# Designing a minibinder for a DUF4180 domain-containing protein

The target is a DUF4180 domain-containing protein from an Anaerolineales bacterium.

Target sequence: MTQEKSNKHRFETPHRVLVVNRGSLLDEGVIRLISSNDDLDVSTVDFENEEVLFNDIVSRLPEVVVMGQNGGVRFDRLYELLTSFSTLEKLRMIIFHSNENSVDIFSKKCSNMTQCADFVQLVQGGD

Starting binder sequence: PSESEEKIEKKMKKQLDELREFAREWLKENGEDDPDLEKEVEDFLGVMEILMFIFYYIEIPRN

The predicted pose of the binder on its target:
Amino acid sequence: MTQEKSNKHRFETPHRVLVVNRGSLLDEGVIRLISSNDDLDVSTVDFENEEVLFNDIVSRLPEVVVMGQNGGVRFDRLYELLTSFSTLEKLRMIIFHSNENSVDIFSKKCSNMTQCADFVQLVQGGD
Amino acid sequence: PSESEEKIEKKMKKQLDELREFAREWLKENGEDDPDLEKEVEDFLGVMEILMFIFYYIEIPRN
């Protein structure tokens, strides 16, 4: 494995990424993809339910959470609750949907709330 | 602007090829010739390509 870009001159902590694992093919692919990046500090937790997920995020304080869509979880409300804590106010959540070939990104720092149109444009621009 | 992007795209293609091989082996272990699993692999690769773009161009921890 070759690391072409090192940001050692910035010398900040590696970006912490939490991957929530449900044991699917997609989860394993996500873990492989993210772990190949030396700039990221990757950890994984097994998904059990929304309450356990909430506690895992609060205890680990990740910068980014990556997870597959789960119909039993209201990610919009979970995200708003998590980011109400000052230690998690910059949290990003990336929710992927295998059967829609799409990704939802939850992020703060947007002062303009046309986010649905902006999100679709972001995903389509990756084509 | 294109040389840096070309290098990134080459890395992404190589990673995607590695993921295709992994998915092929997964399919062999779990159900060769099952069209539902073949579709799952197609969806997997599609999502992985989107995530690669997010990680390489949007830089998840950019802020």

Every structure and outcome here is a prediction, and none comes from a measurement.

## The binder's C-terminal loop

What happens with P61T, which replaces a binder loop proline resting against the target's His15? Predicted affinity decreases, so the starting design remains the baseline, the design that each variant is built from and compared with. The variant cannot be placed reliably on the target. Proline restricts the backbone, and threonine may leave this loop too flexible.

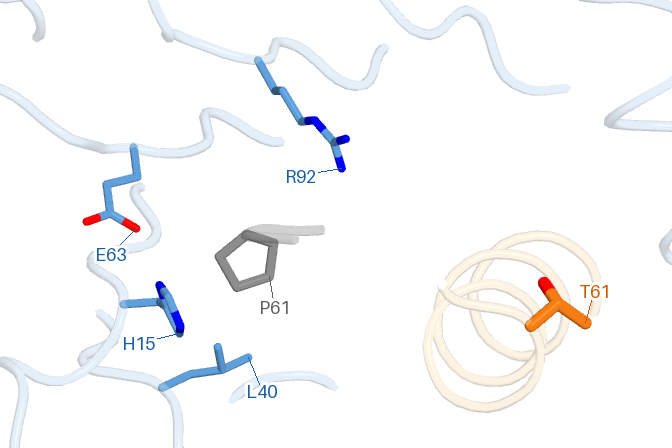
P61T laid onto the baseline's pose near target His15, Leu40 and Arg92, with the old side chain gray, the new one orange and target residues blue. Each close-up shows one of several predicted models, with close polar atoms joined by dashes; the discussion ignores those that don't recur across predictions.

Next door, binder Ile60 has no consistent contact with the target, so what does I60L do? Predicted affinity stays about level, and the substitution is not kept. The leucine reaches target Ile34 and Val64, and binder Glu59 now touches target Ile105. These added contacts do not explain the flat result.

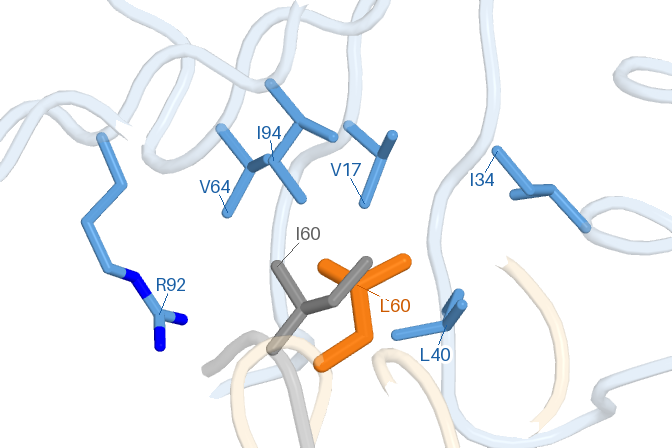
I60L, shown with target Ile34, Leu40 and Val64.

## Helix 2 and the loop beyond it

How does F44R fare, given that binder Phe44 in helix 2 lies against target Leu25, Leu26 and Gly29? Predicted affinity decreases sharply, and phenylalanine stays. No dependable bound arrangement emerges, probably because a charged arginine is a poor substitute for an aromatic ring on this nonpolar patch.

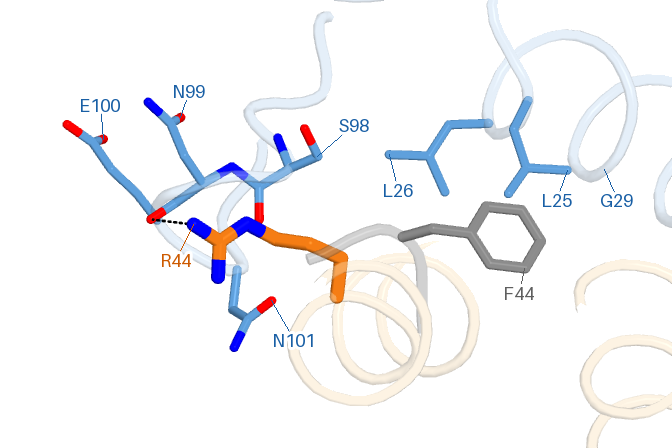
F44R beside target Leu25, Leu26 and Gly29.

Binder Phe55 sits among target Ile34, Val66 and Ile94; what follows when F55Y adds a hydroxyl to its ring? The result is a decrease in predicted affinity, leaving the baseline as it is. The variant's position on the target is uncertain. A likely reason is that this hydrophobic pocket offers the hydroxyl neither room nor a hydrogen-bond partner.

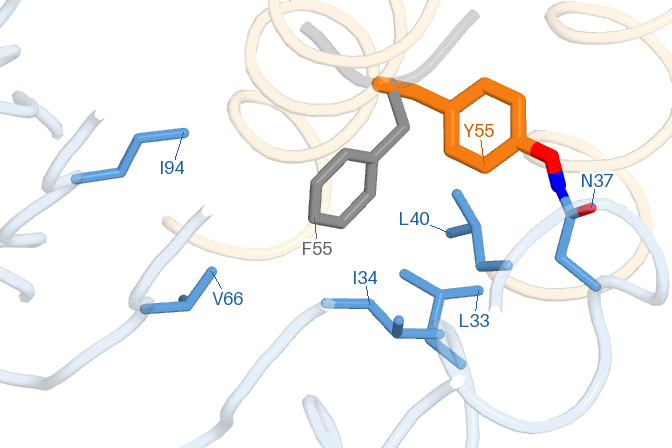
F55Y among target Ile34, Leu40, Val66 and Ile94.

And what of L51Y, one turn earlier, where the binder's leucine touches target Phe96 and Val103? Predicted affinity hardly moves, so leucine is retained. Tyrosine keeps both partners, reaches target Leu26 and hydrogen-bonds to the backbone of target His97. The binder also shifts, bringing its Gln15 against target Ser36 while its Val47 loses packing with target Leu26, Phe96 and Asn101. The gains and losses may cancel.

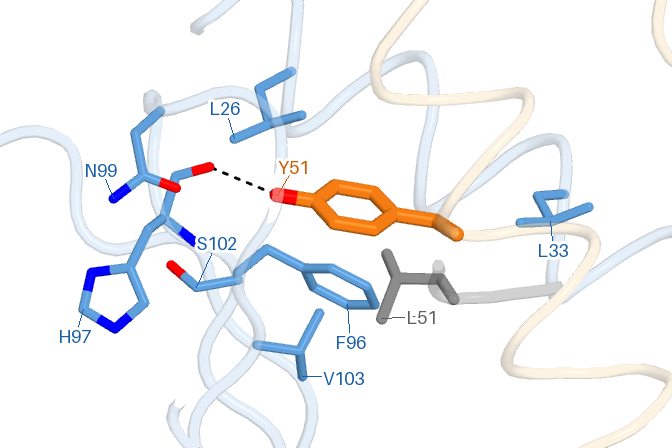
L51Y with target Leu26, Phe96, His97 and Val103.

Does it matter if I58V trims binder Ile58, which only grazes target Arg92 and Leu122 late in helix 2? There is little change in predicted affinity, and the baseline stands. Valine makes no lasting contact with the target, suggesting that the extra carbon of isoleucine contributes little.

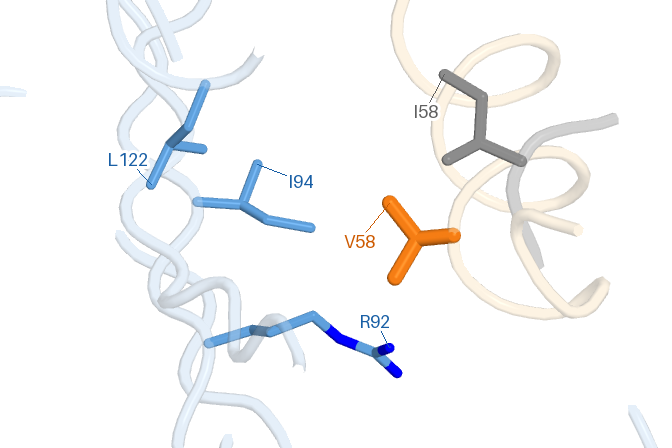
I58V near target Arg92, Ile94 and Leu122.

Back at binder Phe44, over target Leu25, Leu26 and Gly29, what is the effect of F44Y? Predicted affinity is about the same, and the variant is set aside. Tyrosine covers the same target residues, although binder Val47 stops packing against target Asn101. Taken with F44R, this suggests that the patch suits an aromatic ring and can accommodate a hydroxyl, unlike the pocket around binder Phe55.

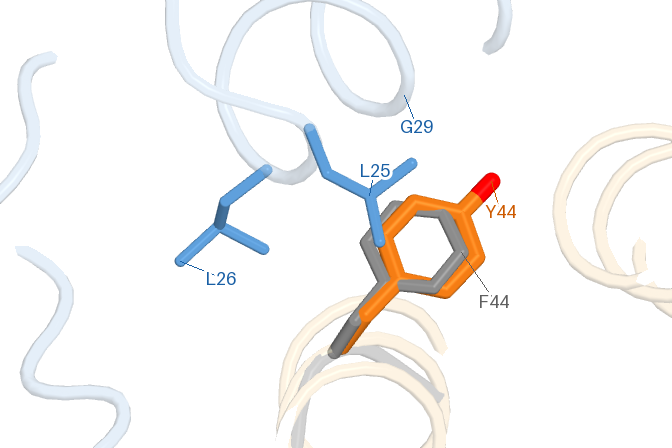
F44Y against target Leu25, Leu26 and Gly29.

How does the same exchange play out in F53Y, where the binder's ring just brushes target Leu122? It leaves predicted affinity essentially unchanged and is not adopted. The tyrosine finds no regular partner on the target, so this side of helix 2 probably lies outside the main binding surface.

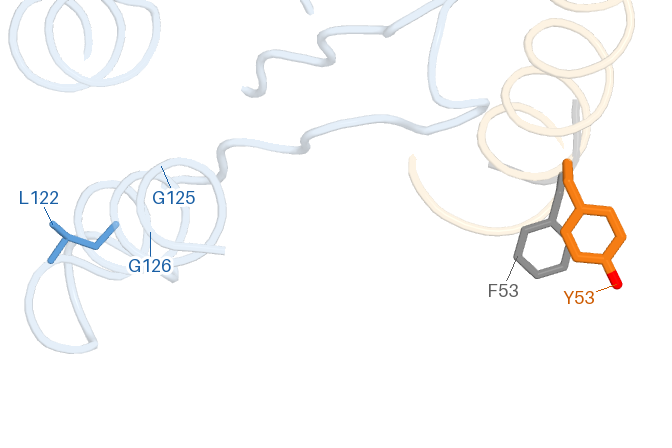
F53Y near target Leu122, Gly125 and Gly126.

What if P61A puts a small, nonpolar alanine in place of the loop proline that meets target His15? Predicted affinity decreases, and the binder keeps Pro61. As with threonine, the modelled complex is unreliable. Since a polar and a nonpolar replacement both fall short, proline's ring and the backbone shape it imposes may be what counts.

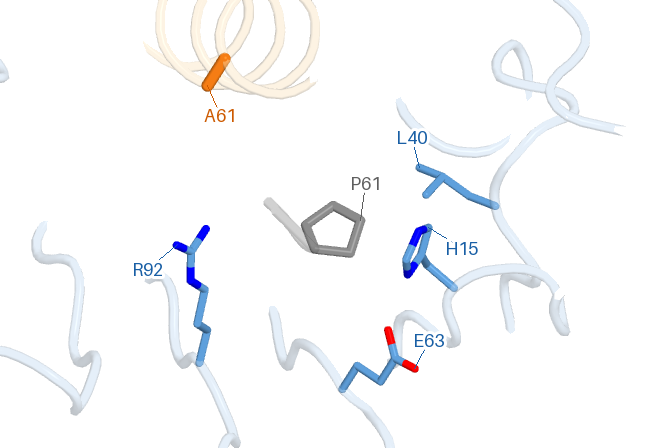
P61A laid onto the baseline's pose, with target His15, Leu40 and Arg92.

Binder Val47 touches target Leu26, Phe96 and Asn101, and its backbone hydrogen-bonds to that asparagine; what comes of adding one carbon with V47I? Predicted affinity increases greatly, and this variant becomes the baseline. Isoleucine keeps those neighbors and reaches target Ser98, though the hydrogen bond is no longer seen. Elsewhere, binder Ala23 and Leu27 meet target Leu25, and binder Ile50 meets target Val123. The larger branched side chain plausibly fills spare space and helps both helices settle against the target.

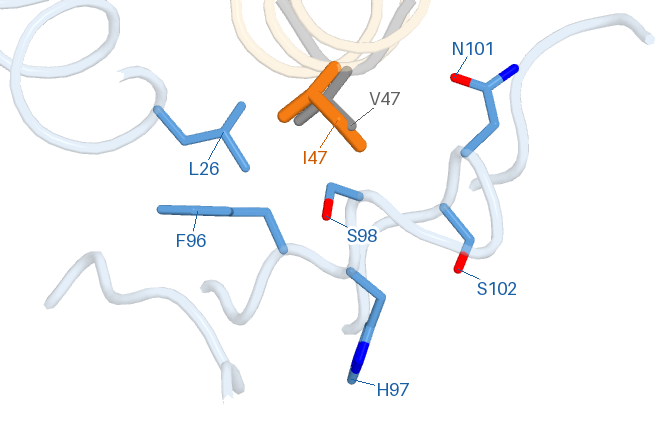
V47I among target Leu26, Phe96, Ser98 and Asn101.

In this baseline, binder Phe55 is surrounded by target Val17, Ile34, Leu40, Val66 and Ile94, so how does F55E turn out? A large decrease in predicted affinity follows, and the substitution is dropped. The variant has no well-defined placement on the target. Glutamate would remove the ring's packing and bury a charge among hydrocarbon side chains, which probably costs more than the hydroxyl of F55Y.

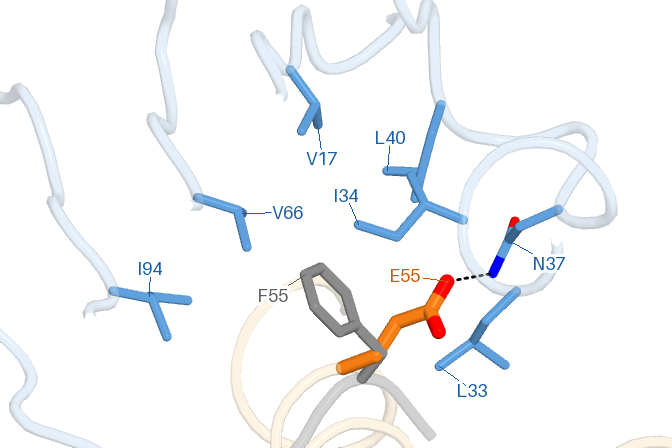
F55E with target Val17, Ile34, Leu40, Val66 and Ile94.

What does E59I do at the end of helix 2, where binder Glu59 leans on target Arg92, forms a salt bridge with it and hydrogen-bonds through its backbone to target His15? Predicted affinity increases, and E59I joins V47I in the baseline. Isoleucine gives up the salt bridge but keeps the backbone bond, still touches target Arg92 and adds target Val64. Binder Gln15 also gains a hydrogen bond to the backbone of target Leu33. Nonpolar packing may be worth more here than a charge pair that competes with water.

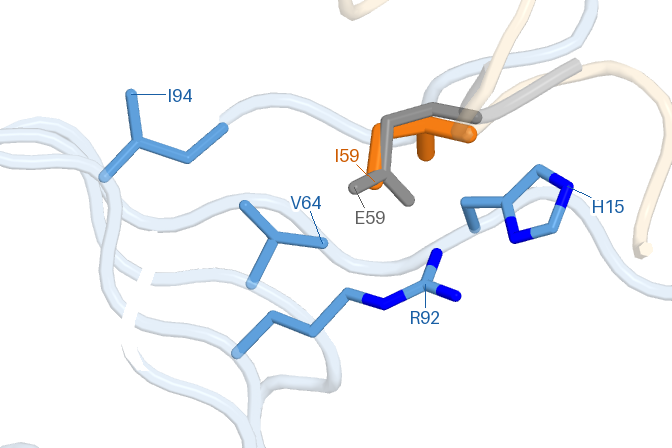
E59I beside target His15, Val64 and Arg92.

## Helix 1 and the edges of the interface

In helix 1, binder Ala23 touches target Leu25; what happens when A23Y makes it much larger? The variant shows a decrease in predicted affinity, so alanine stays. Tyrosine contacts target Leu25 and Gly29, and binder Met48, Tyr56 and Ile58 pick up target Leu26, Asn37 and Phe119, respectively. Meanwhile, binder Trp26, Phe44 and Ile50 lose target Ser24, Gly29 and Gly125. The bulky ring may disturb an existing fit that is worth more than the new contacts.

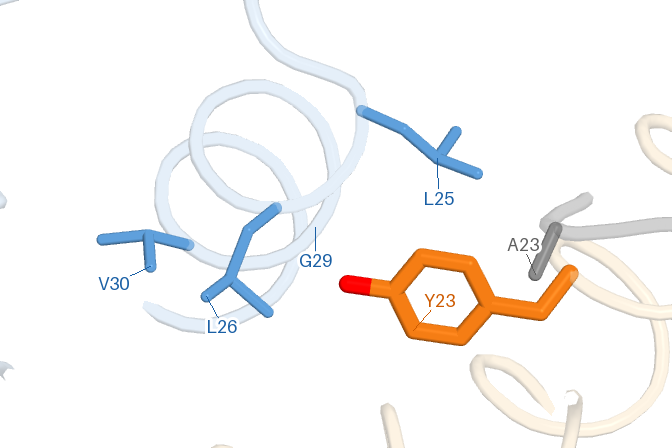
A23Y with target Leu25, Leu26, Gly29 and Val30.

Does removing a charge with K11Q make a difference, when binder Lys11 lies just within reach of target Ser36 and Asn37? Predicted affinity holds roughly steady, and lysine is kept. Glutamine only skims target Asn37, so the charge at this position seems to matter little.

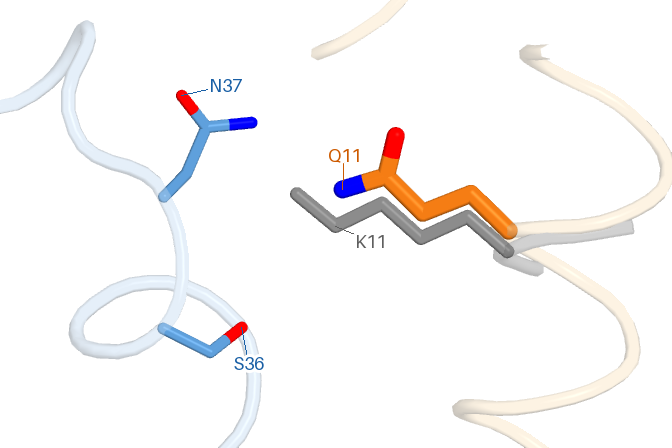
K11Q near target Ser36 and Asn37.

Binder Ile60 now rests on target Asp39 and Leu40 and has a backbone hydrogen bond to target His15; how does I60M affect this loop? Predicted affinity decreases, and the baseline is unchanged. Methionine preserves those contacts and adds target Asn37, which also hydrogen-bonds to binder Tyr56, while binder Gln15 packs against target Leu33. However, binder Ala23 and Leu27 lose target Leu25, and binder Trp26 loses target Ser24. The longer side chain may improve local contact at the expense of the distant end of helix 1.

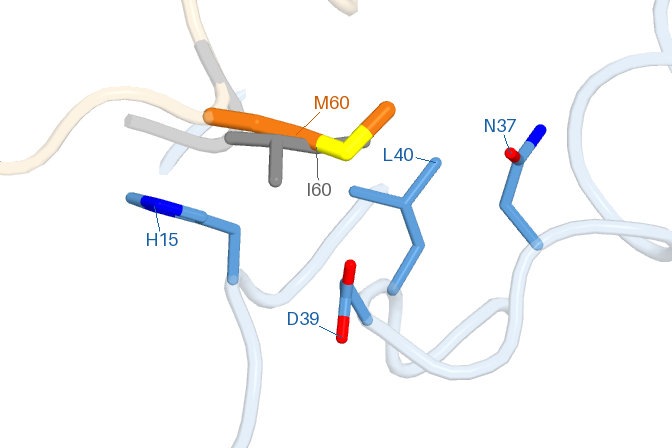
I60M with target His15, Asn37, Asp39 and Leu40.

## Around the target's Leu25 and Gly29

What is the result of M48D, where the methionine in the binder's helix 2 lies across target Gly29 and Val30? Predicted affinity decreases steeply, so methionine remains. No trustworthy bound structure is obtained. Glycine leaves a flat spot on the target helix that a long nonpolar side chain can cover, whereas aspartate is probably too short and too costly to strip of water.

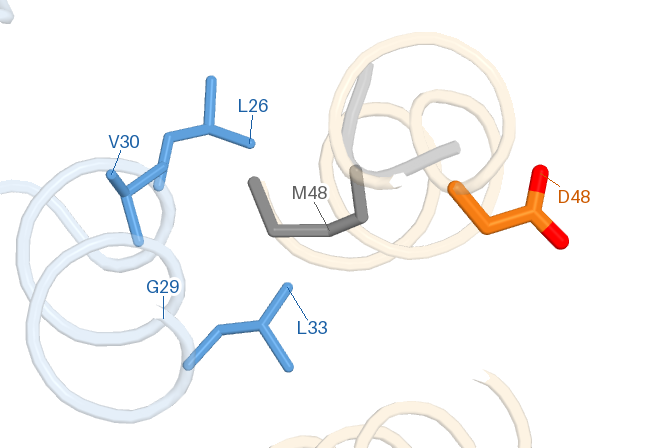
M48D near target Leu26, Gly29, Val30 and Leu33.

Binder Phe22 spans target Leu25, Glu28 and Arg32 from helix 1; how does the smaller hydrophobic side chain of F22L compare? The decrease in predicted affinity is large, and the variant is discarded. Leucine touches the same target residues, but binder Ala23 and Leu27 lose target Leu25, and binder Trp26 loses target Ser24. Those losses also accompany the milder result of I60M, so they are unlikely to be the whole explanation. The ring's broad, flat face may provide packing that leucine cannot match.

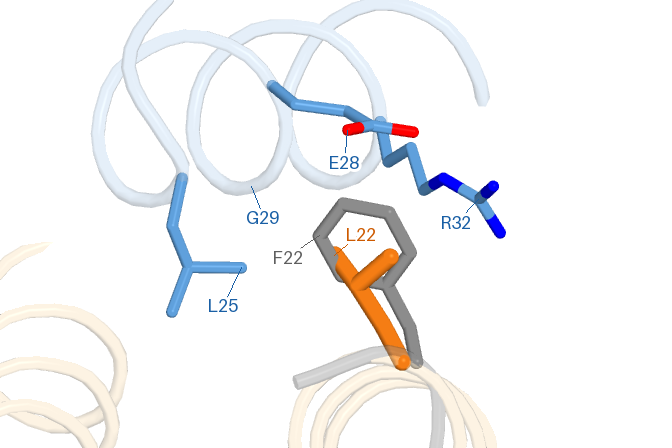
F22L against target Leu25, Glu28 and Arg32.

One turn along, what does W26F do to the binder tryptophan that covers target Ser24 and Leu25? Predicted affinity is much as before, and tryptophan stays. Phenylalanine holds on to target Leu25 but not Ser24, while binder Arg62 gains a hydrogen bond to target His15. A smaller aromatic ring appears sufficient here, although the distant gain could mask a small loss.

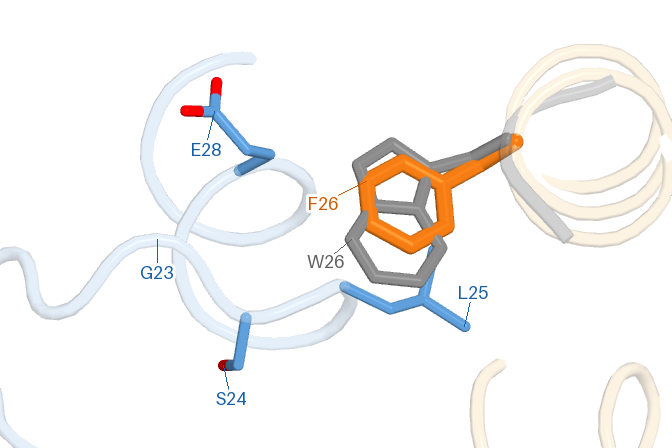
W26F beside target Gly23, Ser24, Leu25 and Glu28.

## The interface as a whole

The best design overall is V47I+E59I, with a large increase in predicted affinity over the start and a confidently modelled interface.

Final binder sequence: PSESEEKIEKKMKKQLDELREFAREWLKENGEDDPDLEKEVEDFLGIMEILMFIFYYIIIPRN

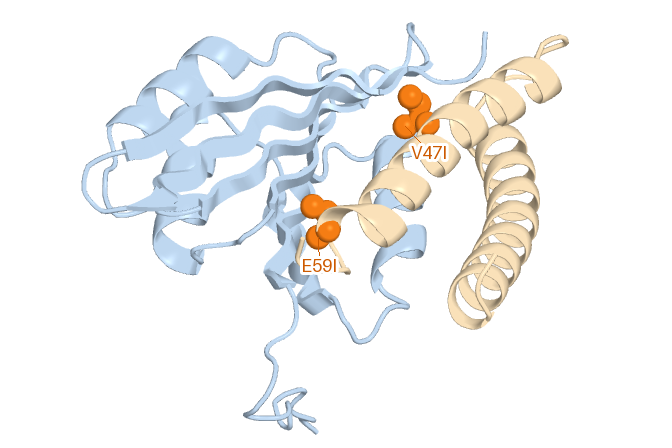
The whole final complex, with the target pale blue, the binder pale orange and the side chains of V47I+E59I as orange spheres.

The predictions favor a closely fitted hydrophobic face on the binder's helix 2. Isoleucine suits position 47, against target Leu26 and Phe96, and position 59, against target Val64 and Arg92. Position 55 does best with phenylalanine in the pocket around target Ile34, Val66 and Ile94. Position 44 accepts phenylalanine or tyrosine, and position 48 favors nonpolar methionine over aspartate. Binder Ile50, Leu51, Met52 and Ile54 complete this face, though of these only Leu51 is varied.

On helix 1, the predictions favor phenylalanine at 22, a small residue at 23 and either tryptophan or phenylalanine at 26, all gathered around target Leu25. In the binder's loop, isoleucine is preferred to methionine at 60. Proline is preferred at 61, at least in the starting design.

The changes to avoid, by these predictions, are charges at binder positions 44, 48 and 55, a hydroxyl on the ring at 55, loss of the ring at 22 and added bulk at 23. Modest substitutions at the peripheral positions 11, 53 and 58 offer little. Extra contacts alone are a poor guide: predicted affinity increases where a nonpolar side chain adds packing while the rest of the interface stays seated.